# Side-chain swaps in a nanobody against MazG

The target is the NTP pyrophosphohydrolase MazG putative catalytic core domain-containing protein from Sciscionella marina.

Target sequence: MDIFETIQKERQRQEDKWGQQNHDNYRWLAILTEEVGELSQSILHDEFGGRAAGMTRTELIHVAAVAVQWLECMLRNE

Starting nanobody, numbered sequentially along the chain: DVQLVESGGGSVQAGGSLRLSCAASGKPLSRYVVGWFRQAPGKEREGVAAGASKLDWTYYADSVKGRFTVSLDNAENTVYLQMNSLKPEDTALYYCAASTMLFLSGLPPEYVNYWGQGTQVTVSS

The predicted pose of the binder on its target:
Amino acid sequence: MDIFETIQKERQRQEDKWGQQNHDNYRWLAILTEEVGELSQSILHDEFGGRAAGMTRTELIHVAAVAVQWLECMLRNE
Amino acid sequence: DVQLVESGGGSVQAGGSLRLSCAASGKPLSRYVVGWFRQAPGKEREGVAAGASKLDWTYYADSVKGRFTVSLDNAENTVYLQMNSLKPEDTALYYCAASTMLFLSGLPPEYVNYWGQGTQVTVSS
Repeated sequence: MDIFETIQKERQRQEDKWGQQNHDNYRWLAILTEEVGELSQSILHDEFGGRAAGMTRTELIHVAAVAVQWLECMLRNE
Repeated sequence: DVQLVESGGGSVQAGGSLRLSCAASGKPLSRYVVGWFRQAPGKEREGVAAGASKLDWTYYADSVKGRFTVSLDNAENTVYLQMNSLKPEDTALYYCAASTMLFLSGLPPEYVNYWGQGTQVTVSS
């Protein structure tokens, strides 16, 4: 499965779990920043130990998927 | 909900042209990724062409590049597929489609939210 297919499947998982989401740009930025924080946690836990170790690729896929979802929202609501 | 109705199918000789139309009701197609899929007998439905005009994005399958053009008329809420230089291999049932998700790799039919009923295109040699 290529990288773009992996991101596409995460978008589908988010849709299945949370449904279609409509937020303004400030709320989307906050959501994206939260995902970047989870990515940072995984990186730190890989080095220093912790429950989020080994999740860096997964969290980076989540960051990309949130960015895609934000663009989908802009397309739908502009 | 969006309702999609295709028209413009028919029979044509190889090398000919057809223009398919898909009229939408319910919501503006400009807010969706819109496109065309096709299914030949005994084959799986495959993506042909799609676009998201607000994102200046289009996609064409390799087999139709340079021959087919997708376009959106916002005033008529209608998406078109202009098919030129038709080949017998283009014979299929053609479906209009709309999606709320972007297509990141190819045009997988499982991510389509709304389908039309289909219009038959037959290209004779």

All structures and effects on binding here are computational predictions, not measurements.

## L55A and T100L

How would you describe the impact of L55A and T100L on binding?

Prediction: Strongly negative, most likely. The design has no reliable bound structure. In CDR2, alanine shortens a side chain that rests against target L75. In CDR3, leucine adds bulk where threonine only grazes target Q20, E72 and R76. Either swap could be responsible, and the starting nanobody remains the parent.

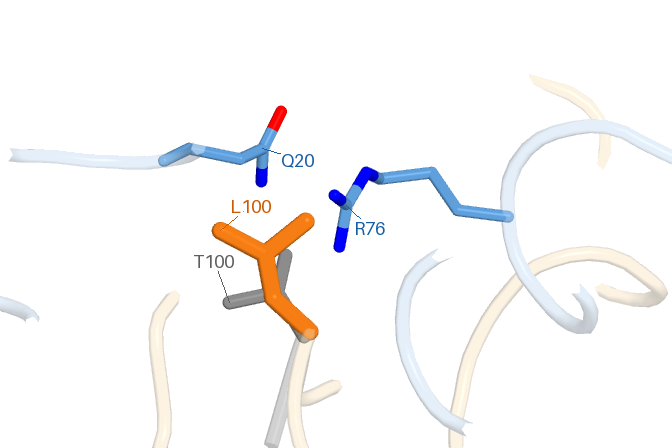
T100L laid onto the parent's pose near target Q20 and R76, with the old side chain gray, the new one orange and target residues blue. Only one of the repeated predictions is pictured each time, with dashes for its possible hydrogen bonds; only those that persist from model to model count as bonds in the text.

## R31N, Y32V, M101R and P108K

Is the R31N, Y32V, M101R, P108K design a stronger binder?

Prediction: Yes, stronger, and it becomes the parent. Where methionine only packed, binder R101 forms a salt bridge with target E72 and a hydrogen bond to Q12, despite the target's positive R11 nearby. Binder K108 pairs with target E5, whereas proline had no lasting contact. The CDR1 swaps keep their old partners, and binder T100 now settles against target R76. Charge pairing plausibly explains the gain, though no swap is tested alone.

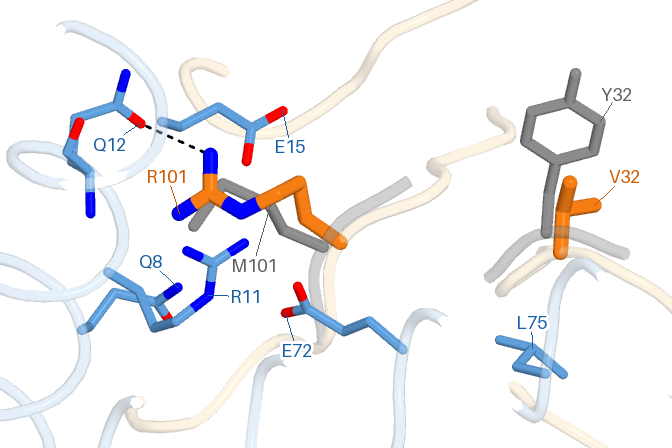
M101R and Y32V, with target R11, Q12, E15, E72 and L75.

## R101P and L104I

Is binding better after R101P and L104I, or not?

Prediction: Not. It's far worse, with no dependable placement on the target. Proline cannot supply arginine's salt bridge to target E72, and it constrains the loop. Isoleucine branches closer to the backbone than leucine, which may spoil the fit against target F4, I7, Q8 and V68.

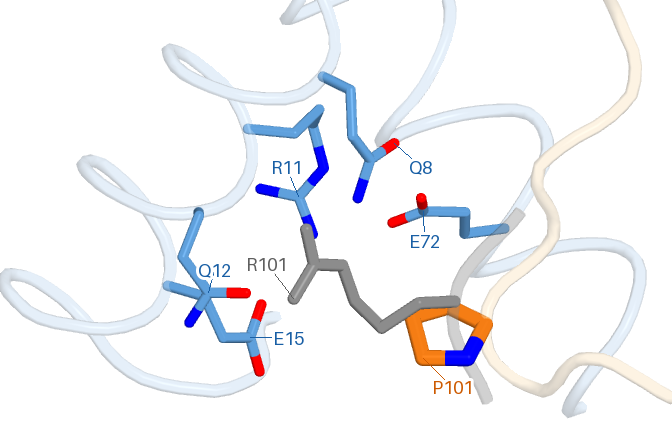
R101P, with target Q12, E15 and E72.

## N31R, R101F, L104P and S105D

How do N31R, R101F, L104P and S105D affect binding?

Prediction: Very negatively, most likely, leaving the binding mode uncertain. N31R restores the starting residue, but phenylalanine removes the charge facing target E72. Proline could disturb the backbone hydrogen bond from binder position 104 to target Q8, and aspartate brings negative charge toward target D2 and E5.

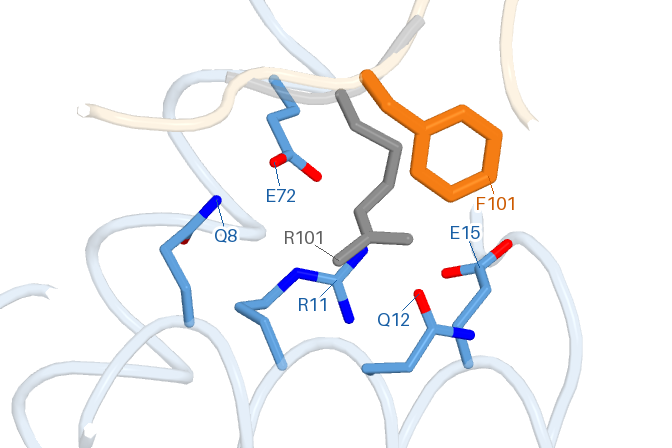
R101F, with target R11, Q12 and E72.

## S30T and R101K

Is the S30T, R101K design a stronger binder?

Prediction: No, it's a weaker binder. Binder position 30 skims target L75 before and after. Lysine still lies against target E72, but loses arginine's salt bridge there and its hydrogen bond to target Q12. This suggests that positive charge is not enough, and that arginine's reach and broad hydrogen-bonding head matter.

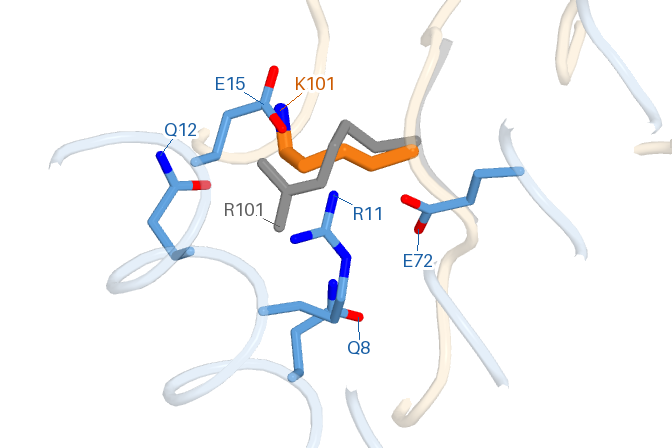
R101K, with target Q12, E15 and E72.

## R101G and Y111R

Is binding better after R101G and Y111R, or not?

Prediction: Not. It's much worse, and no convincing complex emerges. Glycine removes the side chain that engages target Q12, E15 and E72. Y111R trades a ring lying against target Q8 and Q12 for a flexible, charged chain, so both swaps may loosen the hold on the same helix.

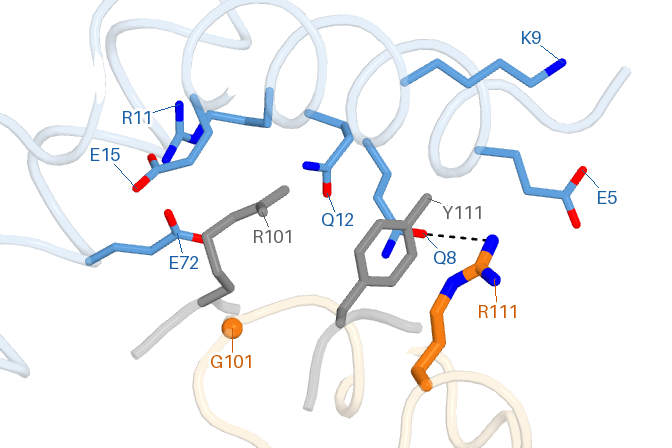
R101G and Y111R, with target Q8, Q12, E15 and E72.

## R101K and L104E

What is the impact of R101K and L104E on binding?

Prediction: Severely negative, most likely. The nanobody has no clear position on the target. It did have one when R101K came with S30T, so suspicion falls on L104E. Burying a carboxylate among the target's nonpolar F4, I7 and V68 should be costly.

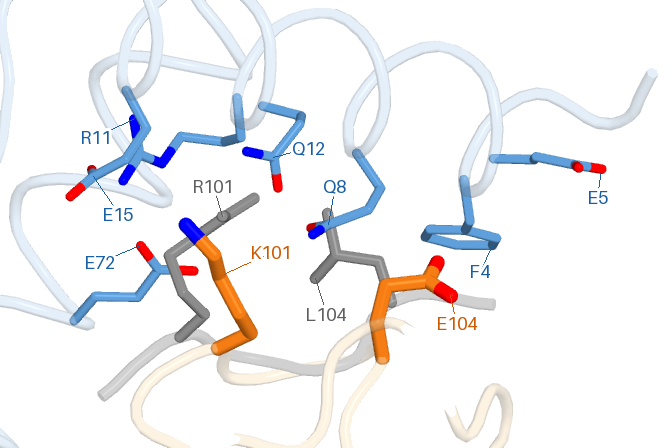
R101K and L104E, with target F4, Q8, Q12 and E72.

## K54H and S105Y

Do K54H and S105Y make a stronger binder?

Prediction: No, a far weaker one, without a trustworthy bound arrangement. Histidine may fall short of the target E78 backbone, to which lysine hydrogen-bonds. Tyrosine may be too large to replace a serine that nestles against target F4 and E5 and hydrogen-bonds to D2.

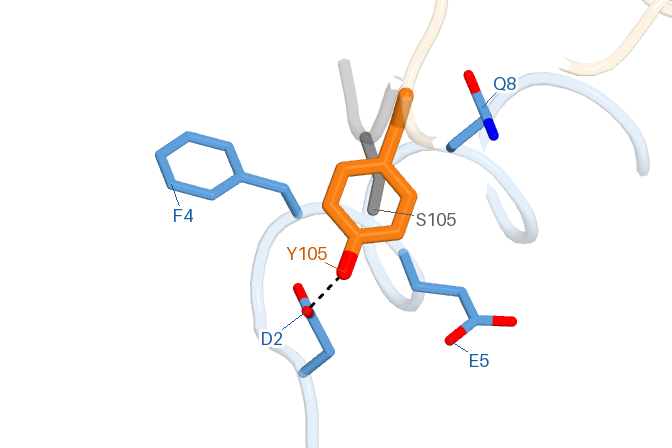
S105Y, with target D2, F4 and E5.

## S30Y, N31A, L55Y and L104H

Is binding better after S30Y, N31A, L55Y and L104H, or not?

Prediction: Not. It's far worse, and the new contacts cannot be assigned. In the parent, positions 30 and 55 only brush target L75, while N31 leans on target R76. Binder L104 is more deeply engaged, so polar histidine on its nonpolar patch is a plausible cause, though the other swaps may contribute.

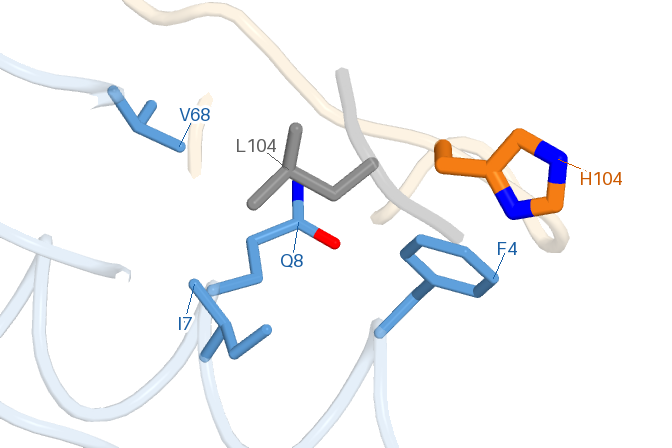
L104H, with target F4, I7, Q8 and V68.

## K54N and S105R

How would you describe the impact of K54N and S105R on binding?

Prediction: Strongly negative, most likely, with no settled docking. Arginine might seem suited to the target's acidic D2 and E5, but it is much larger than the serine beside them. The shorter asparagine may also lose lysine's hydrogen bond to the target E78 backbone.

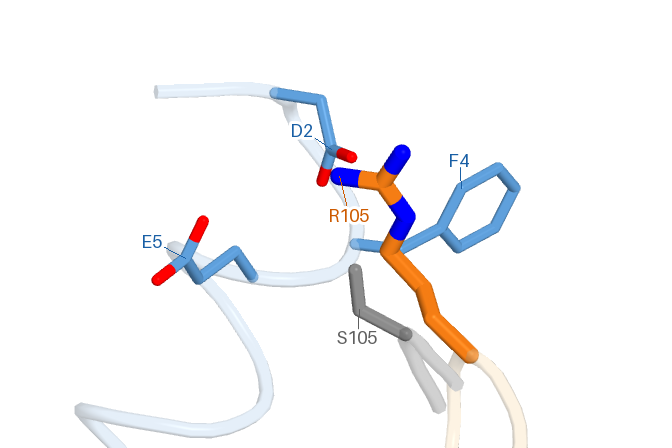
S105R laid onto the parent's pose, with target D2, F4 and E5.

## T100V and L104F

Is the T100V, L104F design a stronger binder?

Prediction: No, it's much weaker, and its orientation is uncertain. Valine keeps threonine's shape but removes a hydroxyl near target R76. Phenylalanine preserves leucine's nonpolar character, yet its rigid ring may fit poorly against target F4, I7 and V68.

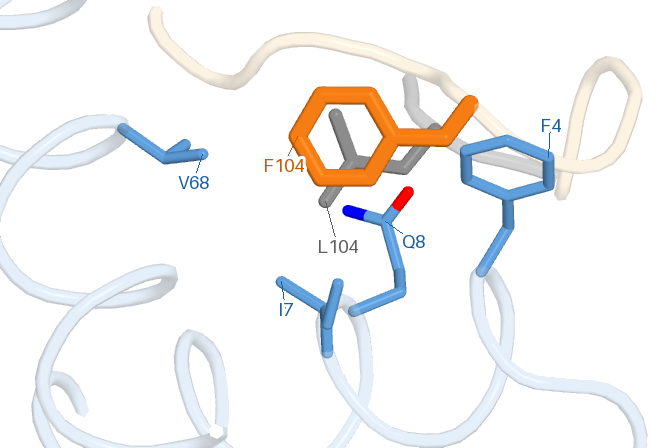
L104F, with target F4, I7, Q8 and V68.

## V32Y, V33A, L55F and S105E

Does binding improve after V32Y, V33A, L55F and S105E?

Prediction: No. It's far worse, with no well-defined complex. The first three swaps alter residues at the fringe of target L75, so the parent's contacts say little about them. S105E offers a clearer possible cause, placing an acid beside the target's acidic D2 and E5.

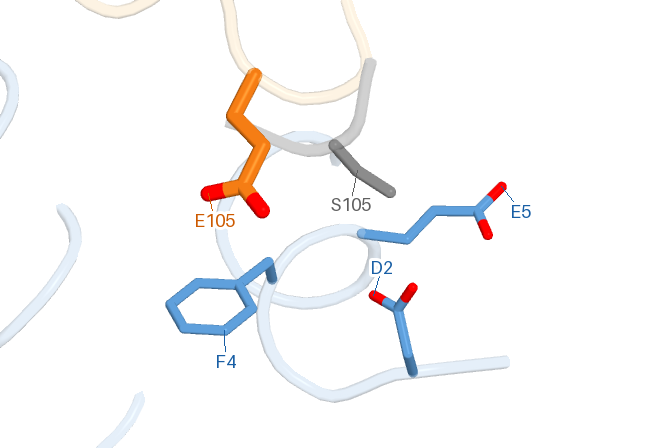
S105E laid onto the parent's pose, with target D2, F4 and E5.

## N31L, V32I, R101H and S105D

What is the impact of N31L, V32I, R101H and S105D on binding?

Prediction: Heavily negative, most likely. Binder I32 gains packing against target E72, L75 and R76, but position 31 lets go of R76. Histidine hydrogen-bonds to target E15 while giving up arginine's links to Q12 and E72. Aspartate loses serine's hydrogen bond and sits near the like charges of target D2 and E5. These costs appear to outweigh the added packing.

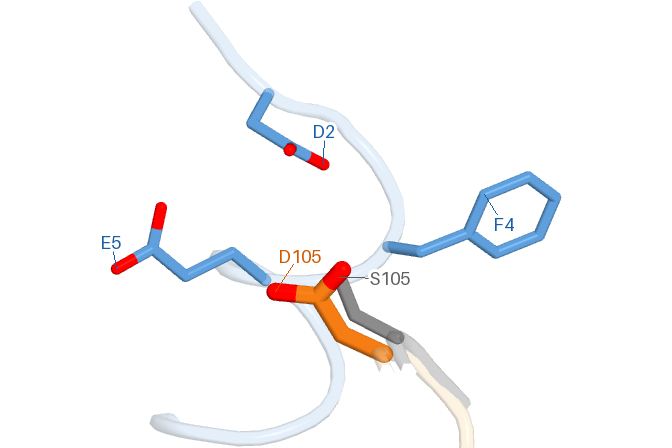
S105D, with target D2, F4 and E5.

## F103Y and L104F

Is the F103Y, L104F design a stronger binder?

Prediction: No, it's far weaker and cannot be placed reliably. F103Y adds a hydroxyl to a residue that hardly meets target Q8. L104F again accompanies a large loss, now with a different partner swap, strengthening the inference that the patch around target I7 and V68 prefers leucine's shape.

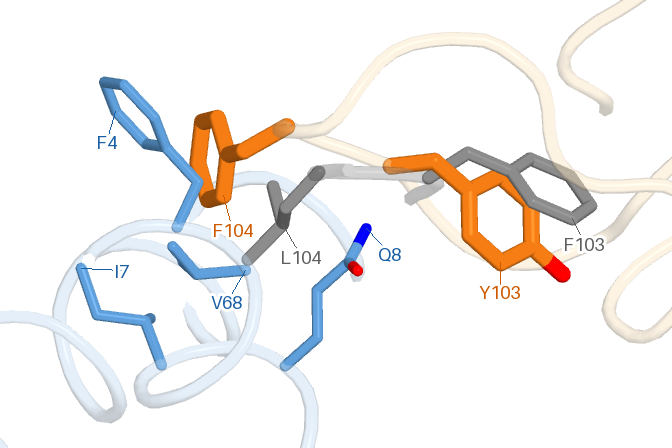
L104F and F103Y, with target F4, I7, Q8 and V68.

## T100S, L102N, F103H and L104Y

Is binding better after T100S, L102N, F103H and L104Y, or not?

Prediction: Not. It's much worse, and the interface is unresolved. In the parent, the L102 backbone hydrogen-bonds to target Q8 and E72, while L104 covers the neighboring nonpolar patch. Making this stretch of CDR3 more polar may weaken the packing that holds its backbone in place.

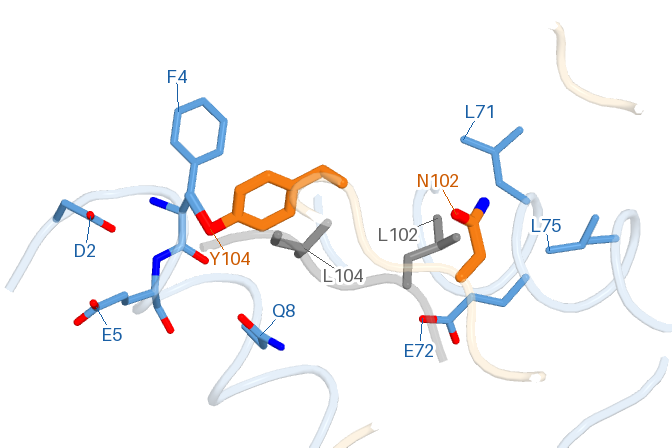
L104Y and L102N, with target F4, Q8, L71 and E72.

## V33R, T100I, S105T and Y111F

How do V33R, T100I, S105T and Y111F affect binding?

Prediction: Very negatively, most likely, with no credible bound structure. V33R introduces a long, charged chain near target L75. T100I and Y111F remove hydroxyls near target R76 and Q8 respectively, and S105T adds a branch beside target F4. The old contacts do not single out a cause.

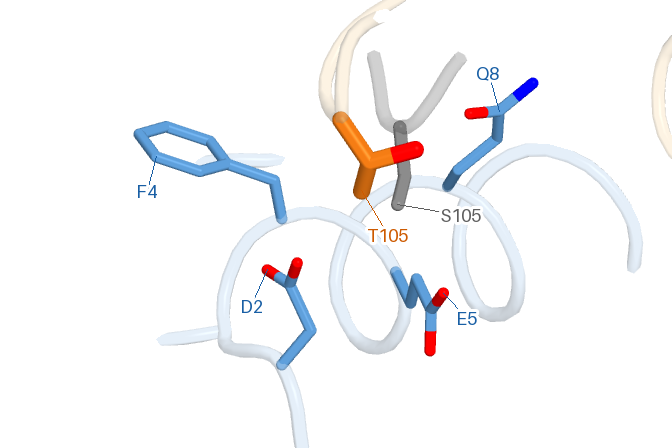
S105T, with target D2, F4, E5 and Q8.

## F103L and S105T

Do F103L and S105T make a stronger binder?

Prediction: No, a much weaker one, whose placement is unclear. Binder F103 only grazes target Q8, and threonine retains the hydroxyl that serine offers target D2, so the contacts do not explain the loss. Threonine's branch or the missing ring might alter the loop's shape.

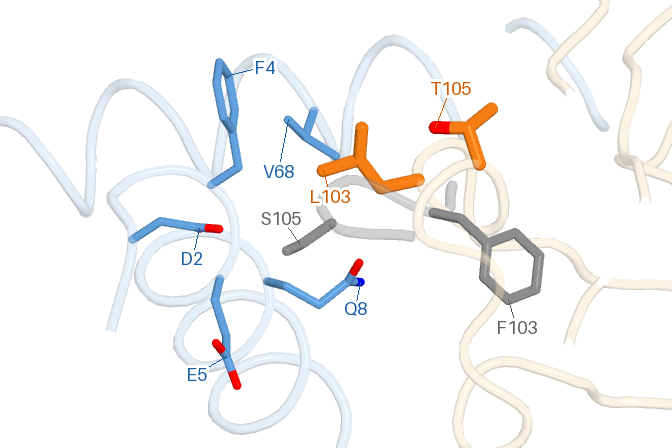
S105T and F103L laid onto the parent's pose, with target D2, F4 and Q8.

## L55Y and S105N

Is binding better after L55Y and S105N, or not?

Prediction: Better, yes, and this design becomes the parent. Where leucine scarcely reached target L75, tyrosine packs against target L71 and L75 and hydrogen-bonds to their backbones. Binder K54 also gains a hydrogen bond to the L75 backbone. Asparagine stays against target F4 and E5 but loses serine's bond to D2. The contacts point to tyrosine's ring and hydroxyl as the source of the gain, although the swaps are not separated and L55Y also appeared in a far weaker design containing L104H.

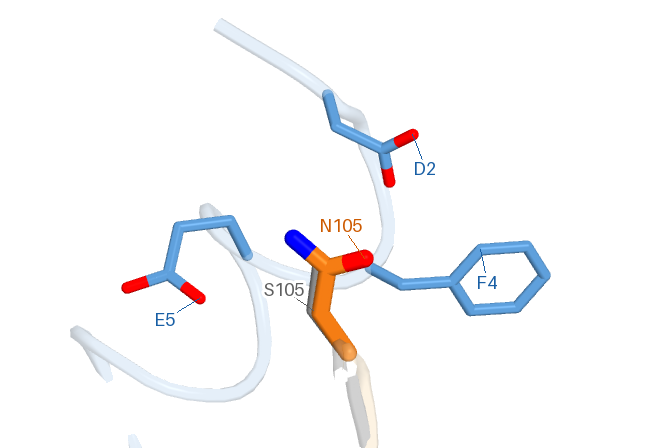
S105N, with target D2, F4 and E5.

## K54N, Y55I, R101H and N105K

How would you describe the impact of K54N, Y55I, R101H and N105K on binding?

Prediction: Strongly negative, most likely, with no dependable complex. The CDR2 swaps replace residues that hydrogen-bond to the target backbone at L71, L75 and E78. Histidine probably forfeits the salt bridge to target E72, and lysine may be too long beside target F4 and E5.

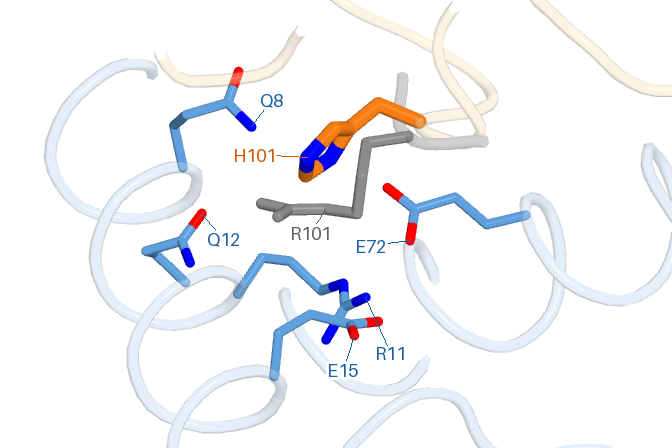
R101H laid onto the parent's pose, with target Q12, E15 and E72.

## What this target wants from a binder

The best design carries R31N, Y32V, L55Y, M101R, S105N and P108K. It is predicted to bind far better than the starting nanobody, with moderate confidence in its modelled interface.

Its sequence: DVQLVESGGGSVQAGGSLRLSCAASGKPLSNVVVGWFRQAPGKEREGVAAGASKYDWTYYADSVKGRFTVSLDNAENTVYLQMNSLKPEDTALYYCAASTRLFLNGLKPEYVNYWGQGTQVTVSS

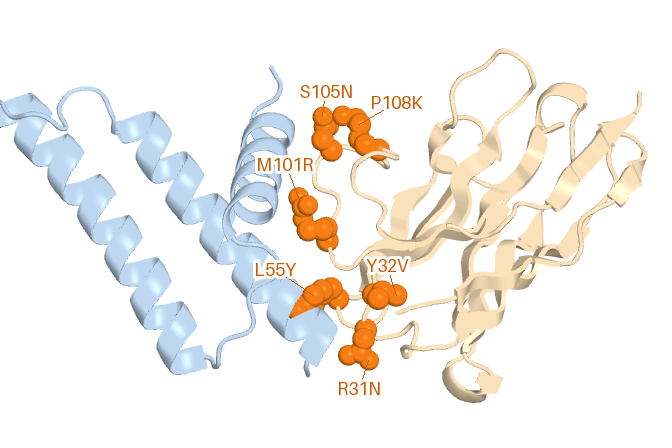
The whole final complex, with the target pale blue, the binder pale orange and side chains that differ from the start as orange spheres.

The predictions favor a CDR3 that spans the target's helices. Leucine at binder position 104 fits against target I7, Q8 and V68, supported by backbone hydrogen bonds from binder L102 and L104. Around them, binder R101 pairs with target E72 and hydrogen-bonds to Q12, while binder K108 and Y111 engage target E5. Position 105 appears to suit a small, neutral, polar residue, either serine or asparagine.

Near the target's C-terminus, the predictions favor binder K54 and Y55, which combine packing with hydrogen bonds to the target backbone. The binder's compact, polar N31 and T100 rest against target R76.

They disfavor replacing binder L104, even with another nonpolar residue, exchanging R101, even for lysine, or shortening K54. Charged residues, tyrosine and threonine at position 105 also occur only in designs predicted to be far weaker. Because every design combines swaps, these preferences are inferences from recurring patterns.